The target is the bacterial divalent-cation tolerance protein CutA: MTEFVQIQTTTGDRAVAERIAAELVDRRLAACVQIAGPMTSTYRWQGEVESTEEYVCTLKCRAAAFDEVAELIGSLHPYDVPDVIATPISHASHAYGKWLNESLSP

The starting design is a 94-residue minibinder: GIVSERIRERLERKLDLFNKYQRPKLNPDQVAGLDRLMEAVATTDDADEVLRAFDGIIRALAAADDADSRFFANLKRRIRERARKRVEREAAAQ

Predicted structure:
């Protein structure tokens, strides 16, 4: 297991996704952020199944920074309970792992 | 009141995070707008006064696509809906 995680969060607004990405990289909380979309999100809301377009941000971060990353996302995200989910990065190639470590705050 | 306890807790948490991460980047007019909003939410149950305070910070942020402006617009929308439902409940109780 590496000391890094991949974090995902979604929003219905590309400008919000772009602001989240810029803030995280500028503060060196994420080494990179990939924005994908639009995609269809389907969910149940107030008894009804709804679909909407969203964008996903995928971040490379230190596992130890998760709480700070989640707080920053929450400060920008329009939802009361934004999805912020981490998946462990089990392996990274040597060169990529070195780049991650150099790009992120200690 | 128009800001229920549950909504107040969520709003206060959001504003605490906003103060921690975004407020230092705001210019003085935007800080004043945020301060007026926090004052209104703390001191009045008048829907129009609270909604006007939201409009103030939204205008001070100036950009339609600004993430900060959208954050406040979404909170305003939720409070406006609660205000409308309060009027409906009061009318139905008459």
């Amino acid at each position: 297991m590496t000391e890094f995680v991949q974090i995902q969060t979604t929003t219905g607004d590309r400008a919000v996704a772009e602001r989240i990405a810029a803030e995280l990289v500028d503060r060196r909380l994420a080494a990179c952020v990939q924005i994908a979309g639009p995609m269809t999100s389907t969910y149940r809301w107030q008894g009804e199944v709804e679909s909407t377009e969203e964008y996903v941000c995928t971040l490379k971060c230190r596992a130890a920074a998760f709480d700070e990353v989640a707080e920053l996302i929450g400060s920008l995200h329009p939802y009361d309970v934004p999805d912020v989910i981490a998946t462990p990065i089990s392996h990274a190639s040597h060169a990529y792992g070195k780049w991650l470590n150099e790009s992120l705050s200690p | 009141g128009i800001v229920s306890e549950r909504i107040r807790e969520r709003l206060e948490r959001k504003l605490d995070l906003f103060n921690k991460y975004q407020r230092p980047k705001l210019n003085p007019d935007q800080v004043a707008g945020l301060d007026r909003l926090m004052e209104a939410v703390a001191t009045t149950d008048d829907a129009d006064e609270v909604l006007r305070a939201f409009d103030g910070i939204i205008r001070a942020l100036a950009a339609a696509d600004d993430a900060d402006s959208r954050f406040f617009a979404n909170l305003k929308r939720r409070i406006r809906e609660r205000a409308r439902k309060r009027v409906e409940r009061e009318a139905a109780a008459q």

The site on CutA includes two helical stretches, Ala15 to Arg27 and Glu68 to Leu76. Beside them lie loop residues Asp13, Gln46, His77 to Asp80 and Pro82, and the strand residue Trp45.

All structures here are predictions, and each effect comes from a computed assessment of the interface, not a measurement. Each variant is compared with the reference, the best design so far. Initially this is the starting design, which the prediction cannot place reliably on CutA. Replacements are always in the binder.

The first variant combines p.Leu17Arg and p.Lys25Glu, and predicted binding is reduced. Helix 1 trades a hydrophobic side chain for a cation and has one charge reversed. Neither design docks convincingly, so no contact explains the difference.

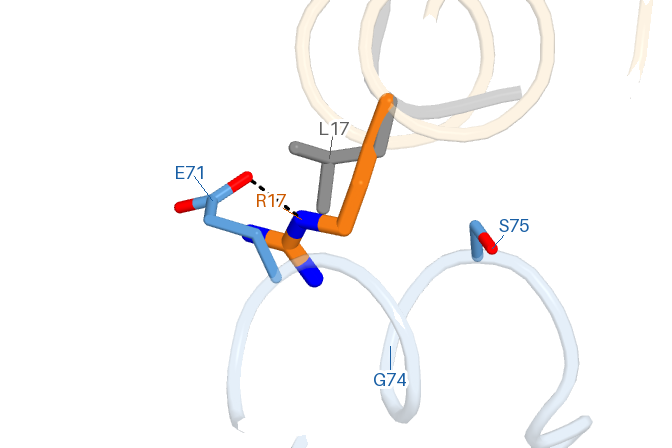
Replacement p.Leu17Arg near target Glu71, Gly74 and Ser75, with the old side chain gray, the new one orange and target residues blue. In every panel, a dashed line is a polar contact in that particular model; a bond that most other predictions lack is treated as absent in the text.

With p.Lys25Gln and p.Ala67Val, predicted binding is reduced. One removes a charge from helix 1, and the other puts a β-branched residue, less suited to helices than alanine, into helix 4. The placement remains uncertain.

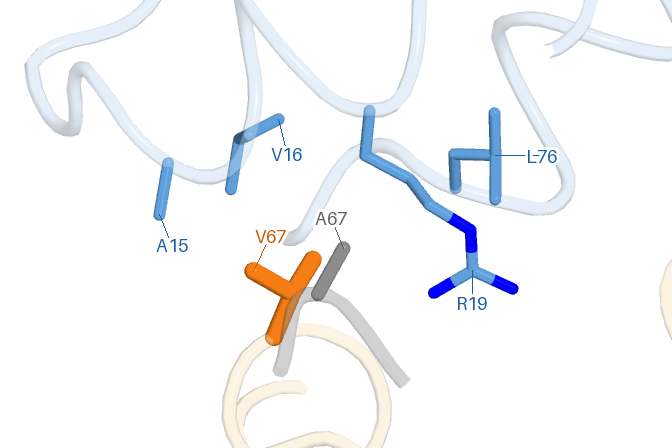
Replacement p.Ala67Val near target Ala15, Val16, Arg19 and Leu76.

Pairing p.Leu17His with p.Tyr21Trp reduces predicted binding. Helix 1 receives a polar ring and a larger aromatic one, but there is still no dependable interface to interpret.

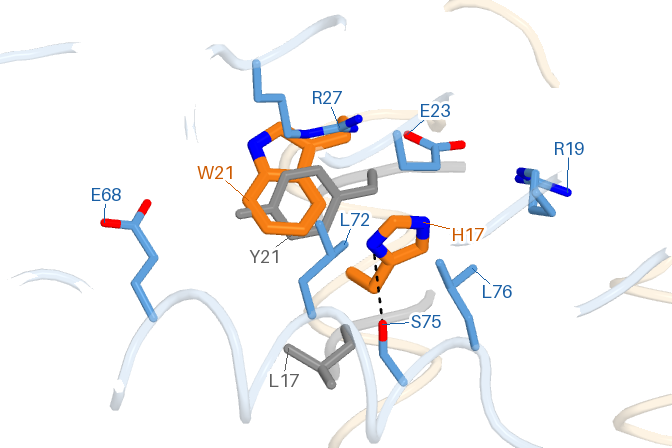
Replacements p.Leu17His and p.Tyr21Trp in superimposed designs, with target residues including Arg27, Leu72 and Ser75.

For p.Tyr21Glu with p.Lys25Asp, predicted binding is reduced. Two carboxylates now sit one turn apart on helix 1, where they may repel each other, and the binder again finds no definite position.

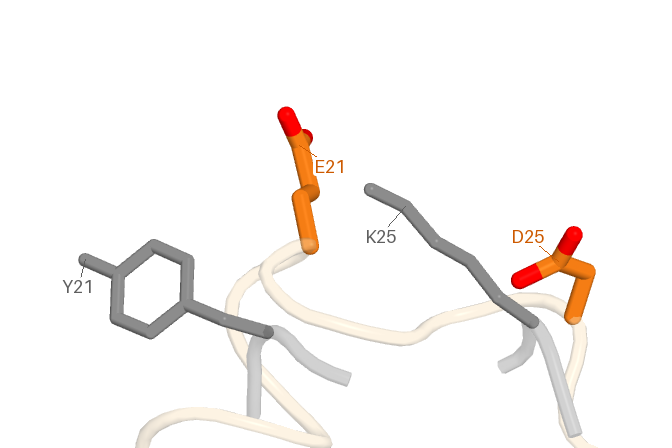
Replacements p.Tyr21Glu and p.Lys25Asp in superimposed designs, with no target residue close enough to draw.

Next come p.Gly1Leu and p.Arg59Glu, and predicted binding is greatly improved. A well-defined complex appears, yet neither Leu1 at the N-terminus nor Glu59 in helix 3 keeps a contact with CutA. The effect may be indirect, through the binder's fold or charge, and cannot be assigned to either replacement alone. Both are carried forward in the new reference, which meets the target through helices 1 and 4.

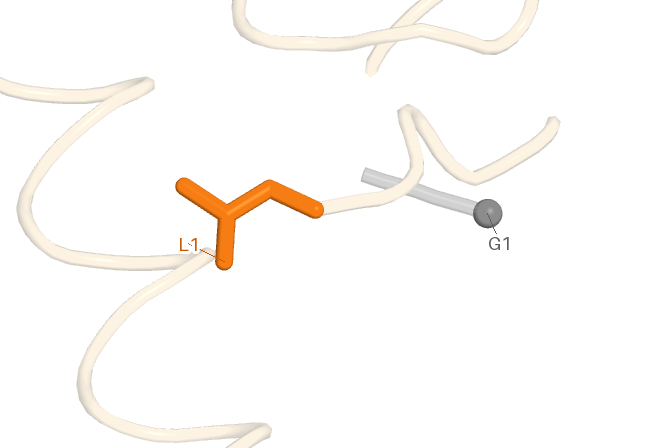
Replacement p.Gly1Leu in superimposed designs, with no target residue close enough to draw.

After p.Arg10Gln and p.Leu75Gln, predicted binding is essentially unchanged. Binder Arg10 has no lasting contact, and Gln10 only grazes target Asp80. In helix 4, Leu75 also just brushes Asp80, whereas Gln75 hydrogen-bonds to it and to the backbone of target Pro78. The new bonds bring no net advantage, perhaps because exposed polar groups already bond well to water. The reference stays.

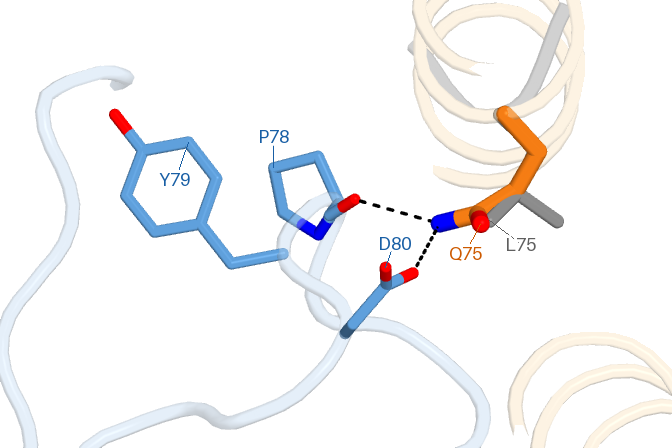
Replacement p.Leu75Gln beside target Pro78, Tyr79 and Asp80.

Introducing p.Tyr21His and p.Arg52Glu reduces predicted binding. Binder Tyr21 lies against target Glu68, Glu71, Leu72 and Ser75, hydrogen-bonds to Glu71, and makes a backbone hydrogen bond with Arg27. His21 keeps both bonds but no longer reaches Glu68, so the smaller ring may cover this surface less well. Position 52 in helix 3 has no stable target contact either way, though an indirect effect is possible.

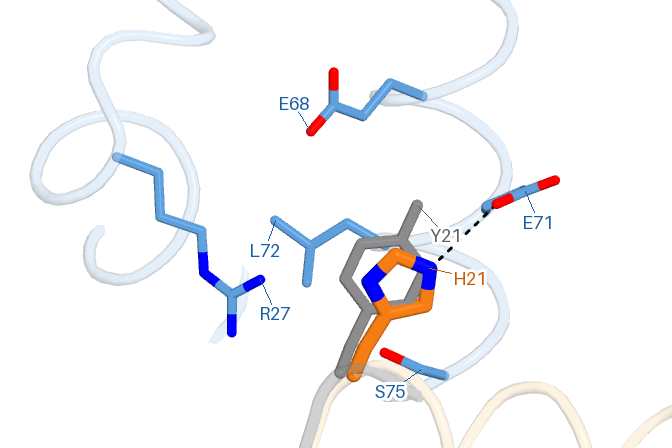
Replacement p.Tyr21His among target Arg27, Glu68, Glu71, Leu72 and Ser75.

When p.Tyr21His is combined with p.Asp55Gly, predicted binding is greatly reduced. The binder loses its defined placement. Since the preceding variant docks with the same histidine, the difference points to the accompanying replacement. Binder Asp55 has no steady hold on CutA, but a flexible glycine could destabilize helix 3 and the fold that supports the interface.

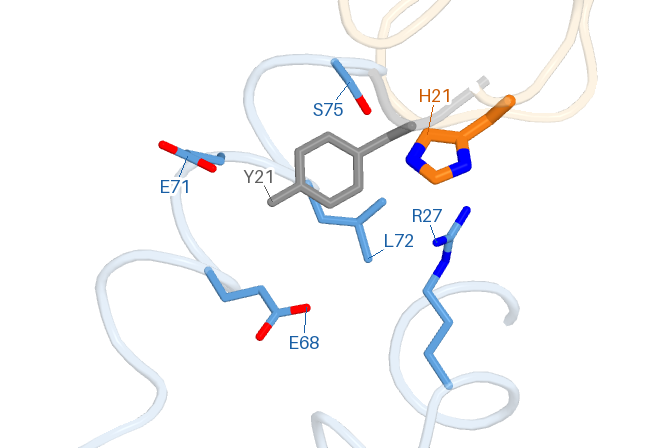
Replacement p.Tyr21His in superimposed designs, with target Arg27, Glu68, Glu71, Leu72 and Ser75.

The helix 4 pair p.Ala67Arg and p.Phe71Tyr gives reduced predicted binding. Binder Ala67 touches target Val16 and Arg19, while Arg67 touches only Arg19, a residue of like charge. Tyr71 retains the phenylalanine's contacts with target Ser75, Leu76 and His77 and adds Pro78. Elsewhere, binder Arg10 meets Asp80, but Arg70 loses its packing on Asp13 and Asn74 leaves Pro78. The added bulk may be displacing the helix.

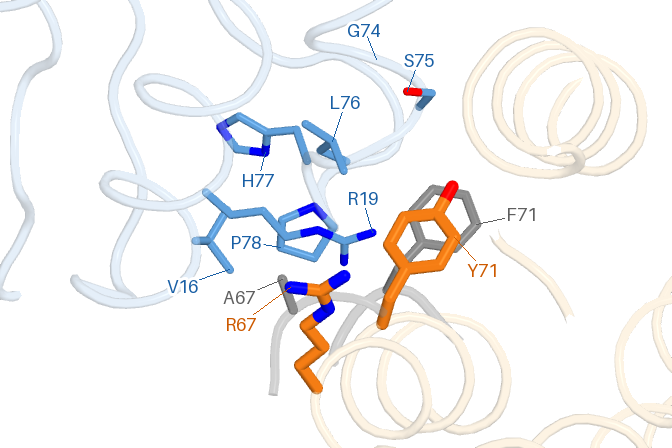
Replacements p.Ala67Arg and p.Phe71Tyr with target Val16, Arg19 and Gly74 to Pro78.

With p.Tyr21Ile and p.Arg70Val, predicted binding is reduced. Ile21 still rests on target Glu71, Leu72 and Ser75, but the Glu68 contact and both hydrogen bonds disappear. In helix 4, Val70 touches target Asp13 and Val16 but cannot form the salt bridge that Arg70 makes with Asp13. Hydrophobic contact apparently does not repay these combined losses.

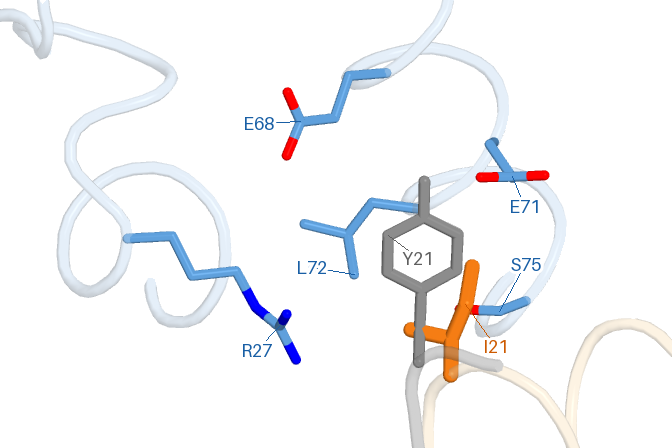
Replacement p.Tyr21Ile among target Arg27, Glu68, Glu71, Leu72 and Ser75.

A variant carrying p.Lys20Glu and p.Tyr21Asp shows sharply reduced predicted binding. In the reference, binder Lys20 forms a salt bridge with target Glu71, which also bonds to Tyr21. Both partners now become acidic, and no reliable complex emerges. Repulsion from Glu71 and loss of the aromatic ring are both plausible causes.

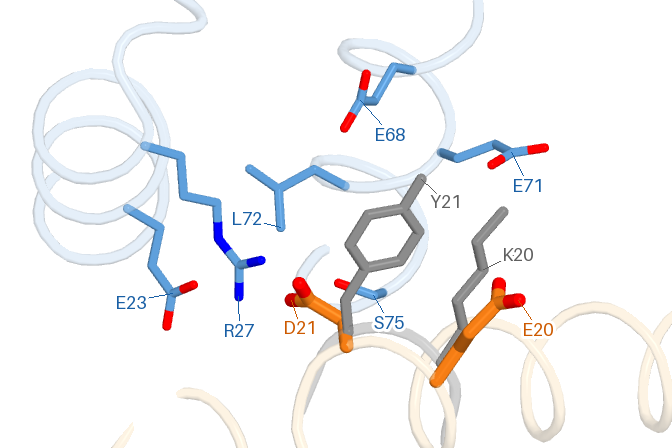
Replacements p.Lys20Glu and p.Tyr21Asp in superimposed designs, with target residues including Glu68, Glu71 and Leu72.

Together, p.Lys14Leu and p.Ala67Glu greatly reduce predicted binding. Binder Lys14, in helix 1, hydrogen-bonds to the backbone of target Gly74, His77 and Tyr79 and lies against Asp80. An ammonium group suits the carbonyl oxygens exposed where a helix ends, and leucine cannot donate such bonds. Glu67 also puts a larger, charged group where alanine meets target Val16 and Arg19. The docking becomes uncertain, and either replacement could contribute.

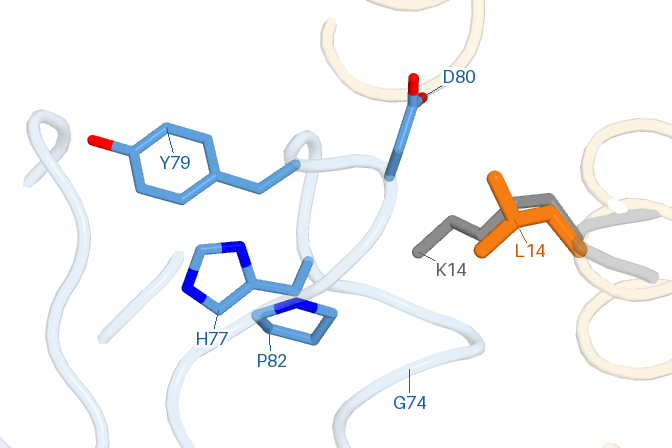
Replacement p.Lys14Leu in superimposed designs, with target Gly74, His77, Tyr79, Asp80 and Pro82.

For p.Leu17Ile and p.Gln22Ser, predicted binding is greatly reduced. Binder Leu17 fits against target Glu71, Gly74 and Ser75, while Gln22 hydrogen-bonds to Arg19 and Ser75 and touches Leu76. The variant has no settled position. Isoleucine branches closer to the backbone and serine has less reach, so even these conservative replacements may spoil the fit of helix 1.

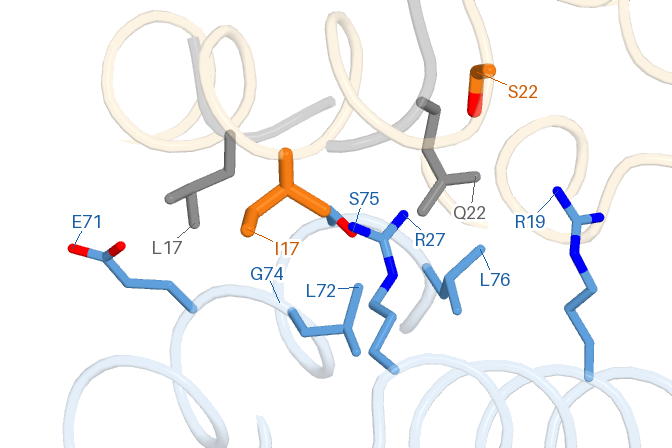
Replacements p.Leu17Ile and p.Gln22Ser in superimposed designs, with target residues including Arg19, Glu71, Gly74, Ser75 and Leu76.

The combination of p.Asp66Lys and p.Phe71Met reduces predicted binding. Loop position 66 makes no persistent contact before or after. Met71 touches only target Pro78, giving up the ring's contacts with Ser75, Leu76 and His77. Binder Arg10 gains Asp80 and Ala67 gains Ala15, but a flexible chain may be a poor substitute for the flat ring.

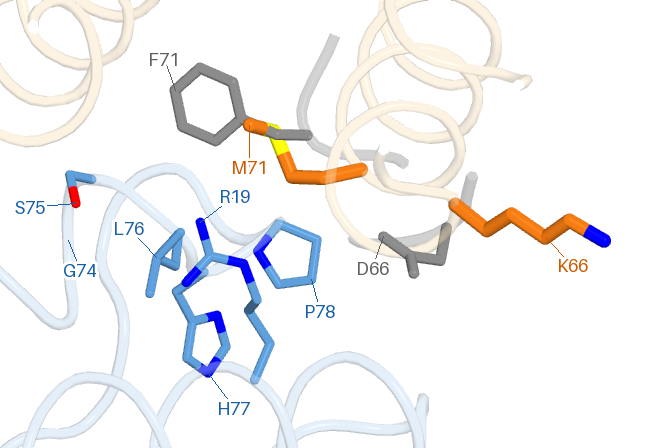
Replacements p.Asp66Lys and p.Phe71Met with target Arg19 and Gly74 to Pro78.

With p.Asn74Leu and p.Lys85Ala, both in helix 4, predicted binding is about unchanged. Leu74 rests on target Pro78 as asparagine does, and Ala85 gives up the lysine's hydrogen bond to target Gln46. That bond may matter little, unless the two effects cancel. Neither replacement is kept.

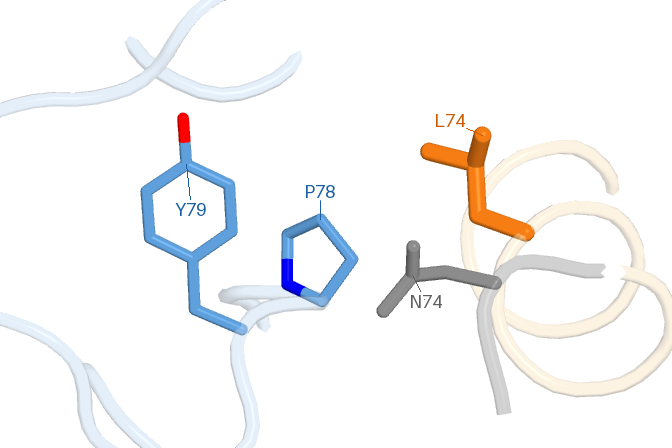
Replacement p.Asn74Leu beside target Pro78 and Tyr79.

Replacements p.Ala83Phe and p.Arg86Ala greatly improve predicted binding. Neither helix 4 position has a sustained target contact before or after, but the interface rearranges. Binder Phe71 now lies on target Val16 and Arg19, and Arg10 meets Asp80. Binder Gln22 loses its hydrogen bond to Arg19, Ala67 leaves Arg19, and Arg70 loses its packing on Asp13. Altered packing within the binder may reseat helix 4, though the two contributions cannot be separated. This variant becomes the reference.

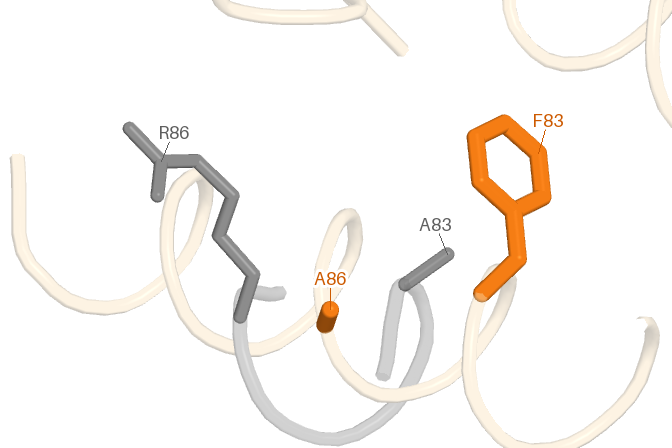
Replacements p.Ala83Phe and p.Arg86Ala in superimposed designs, with no target residue close enough to draw.

When p.Leu17Arg is paired with p.Leu75His, predicted binding is strongly reduced. Arg17 keeps target Gly74 and Ser75 but loses Glu71, despite their opposite charges. Binder Leu75 now sits on target Leu76 and Pro78, whereas His75 touches Leu76 and bonds to its backbone but leaves Pro78. Binder Lys14 also loses Asp80, and Tyr21 its hydrogen bond to Glu71. The two leucines seem to provide a close fit that also supports neighboring contacts.

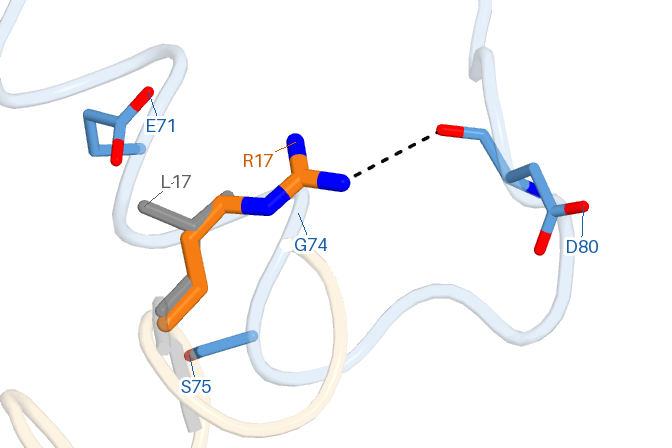
Replacement p.Leu17Arg near target Glu71, Gly74, Ser75 and Asp80.

With p.Lys14Glu and p.Ile79Met, predicted binding is greatly reduced. Glu14 loses the lysine's backbone hydrogen bonds and brings a negative charge close to target Asp80. In helix 4, Met79 loses the isoleucine's contact with target Pro78. Binder Arg10 and Arg82 form salt bridges with Asp80, and Arg82 exchanges packing on Tyr79 for a hydrogen bond to the Pro78 backbone. These gains evidently do not compensate.

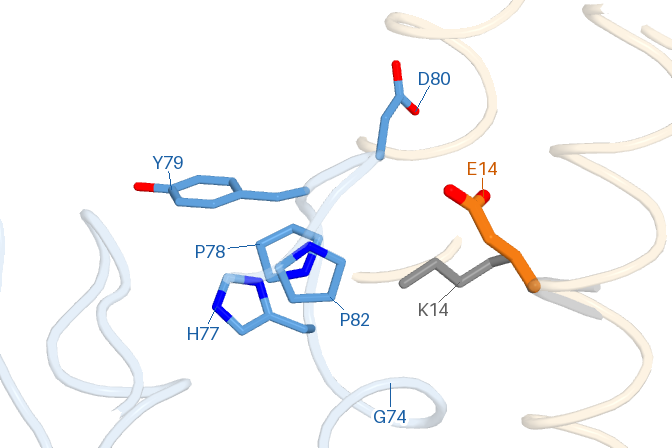
Replacement p.Lys14Glu near target Gly74, His77 to Asp80 and Pro82.

The best design overall carries p.Gly1Leu, p.Arg59Glu, p.Ala83Phe and p.Arg86Ala. Its interface is predicted with confidence, and its predicted binding is greatly improved over the start: LIVSERIRERLERKLDLFNKYQRPKLNPDQVAGLDRLMEAVATTDDADEVLRAFDGIIEALAAADDADSRFFANLKRRIRERFRKAVEREAAAQ

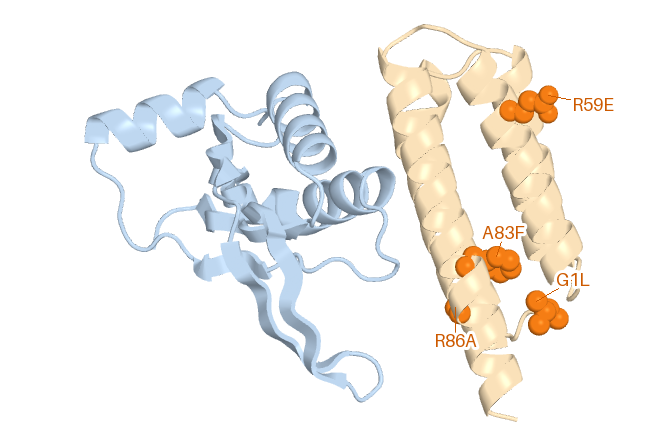
The final complex, with the target pale blue, the binder pale orange and side chains that differ from the start as orange spheres.

Because every variant changes two residues, preferences at single positions remain inferences. On binder helix 1, the predictions favor a cationic hydrogen-bond donor, Lys14, for the target backbone at Gly74, His77 and Tyr79, and a snug aliphatic Leu17 against Gly74 and Ser75. Target Glu71 is served by the charge of Lys20 and by Tyr21, whose ring also covers Leu72. The long polar Gln22 reaches target Glu23 and Ser75.

On binder helix 4, they favor an aromatic Phe71 over target Val16 and Arg19, with aliphatic Leu75 on Leu76 and Pro78 and Ile79 on Pro78. Salt bridges from binder Lys25 to Glu23, Asp68 to Arg19 and Arg78 to Asp13 accompany this packing, although their individual worth is untested.

The predictions disfavor acidic side chains facing target Glu71 or Asp80, smaller residues at binder positions 21 and 22, large charged ones at 67, glycine at 55, and trading close packing for extra polar bonds. They also favor attention to the binder's supporting structure, since all four retained replacements lie at positions without a stable target contact.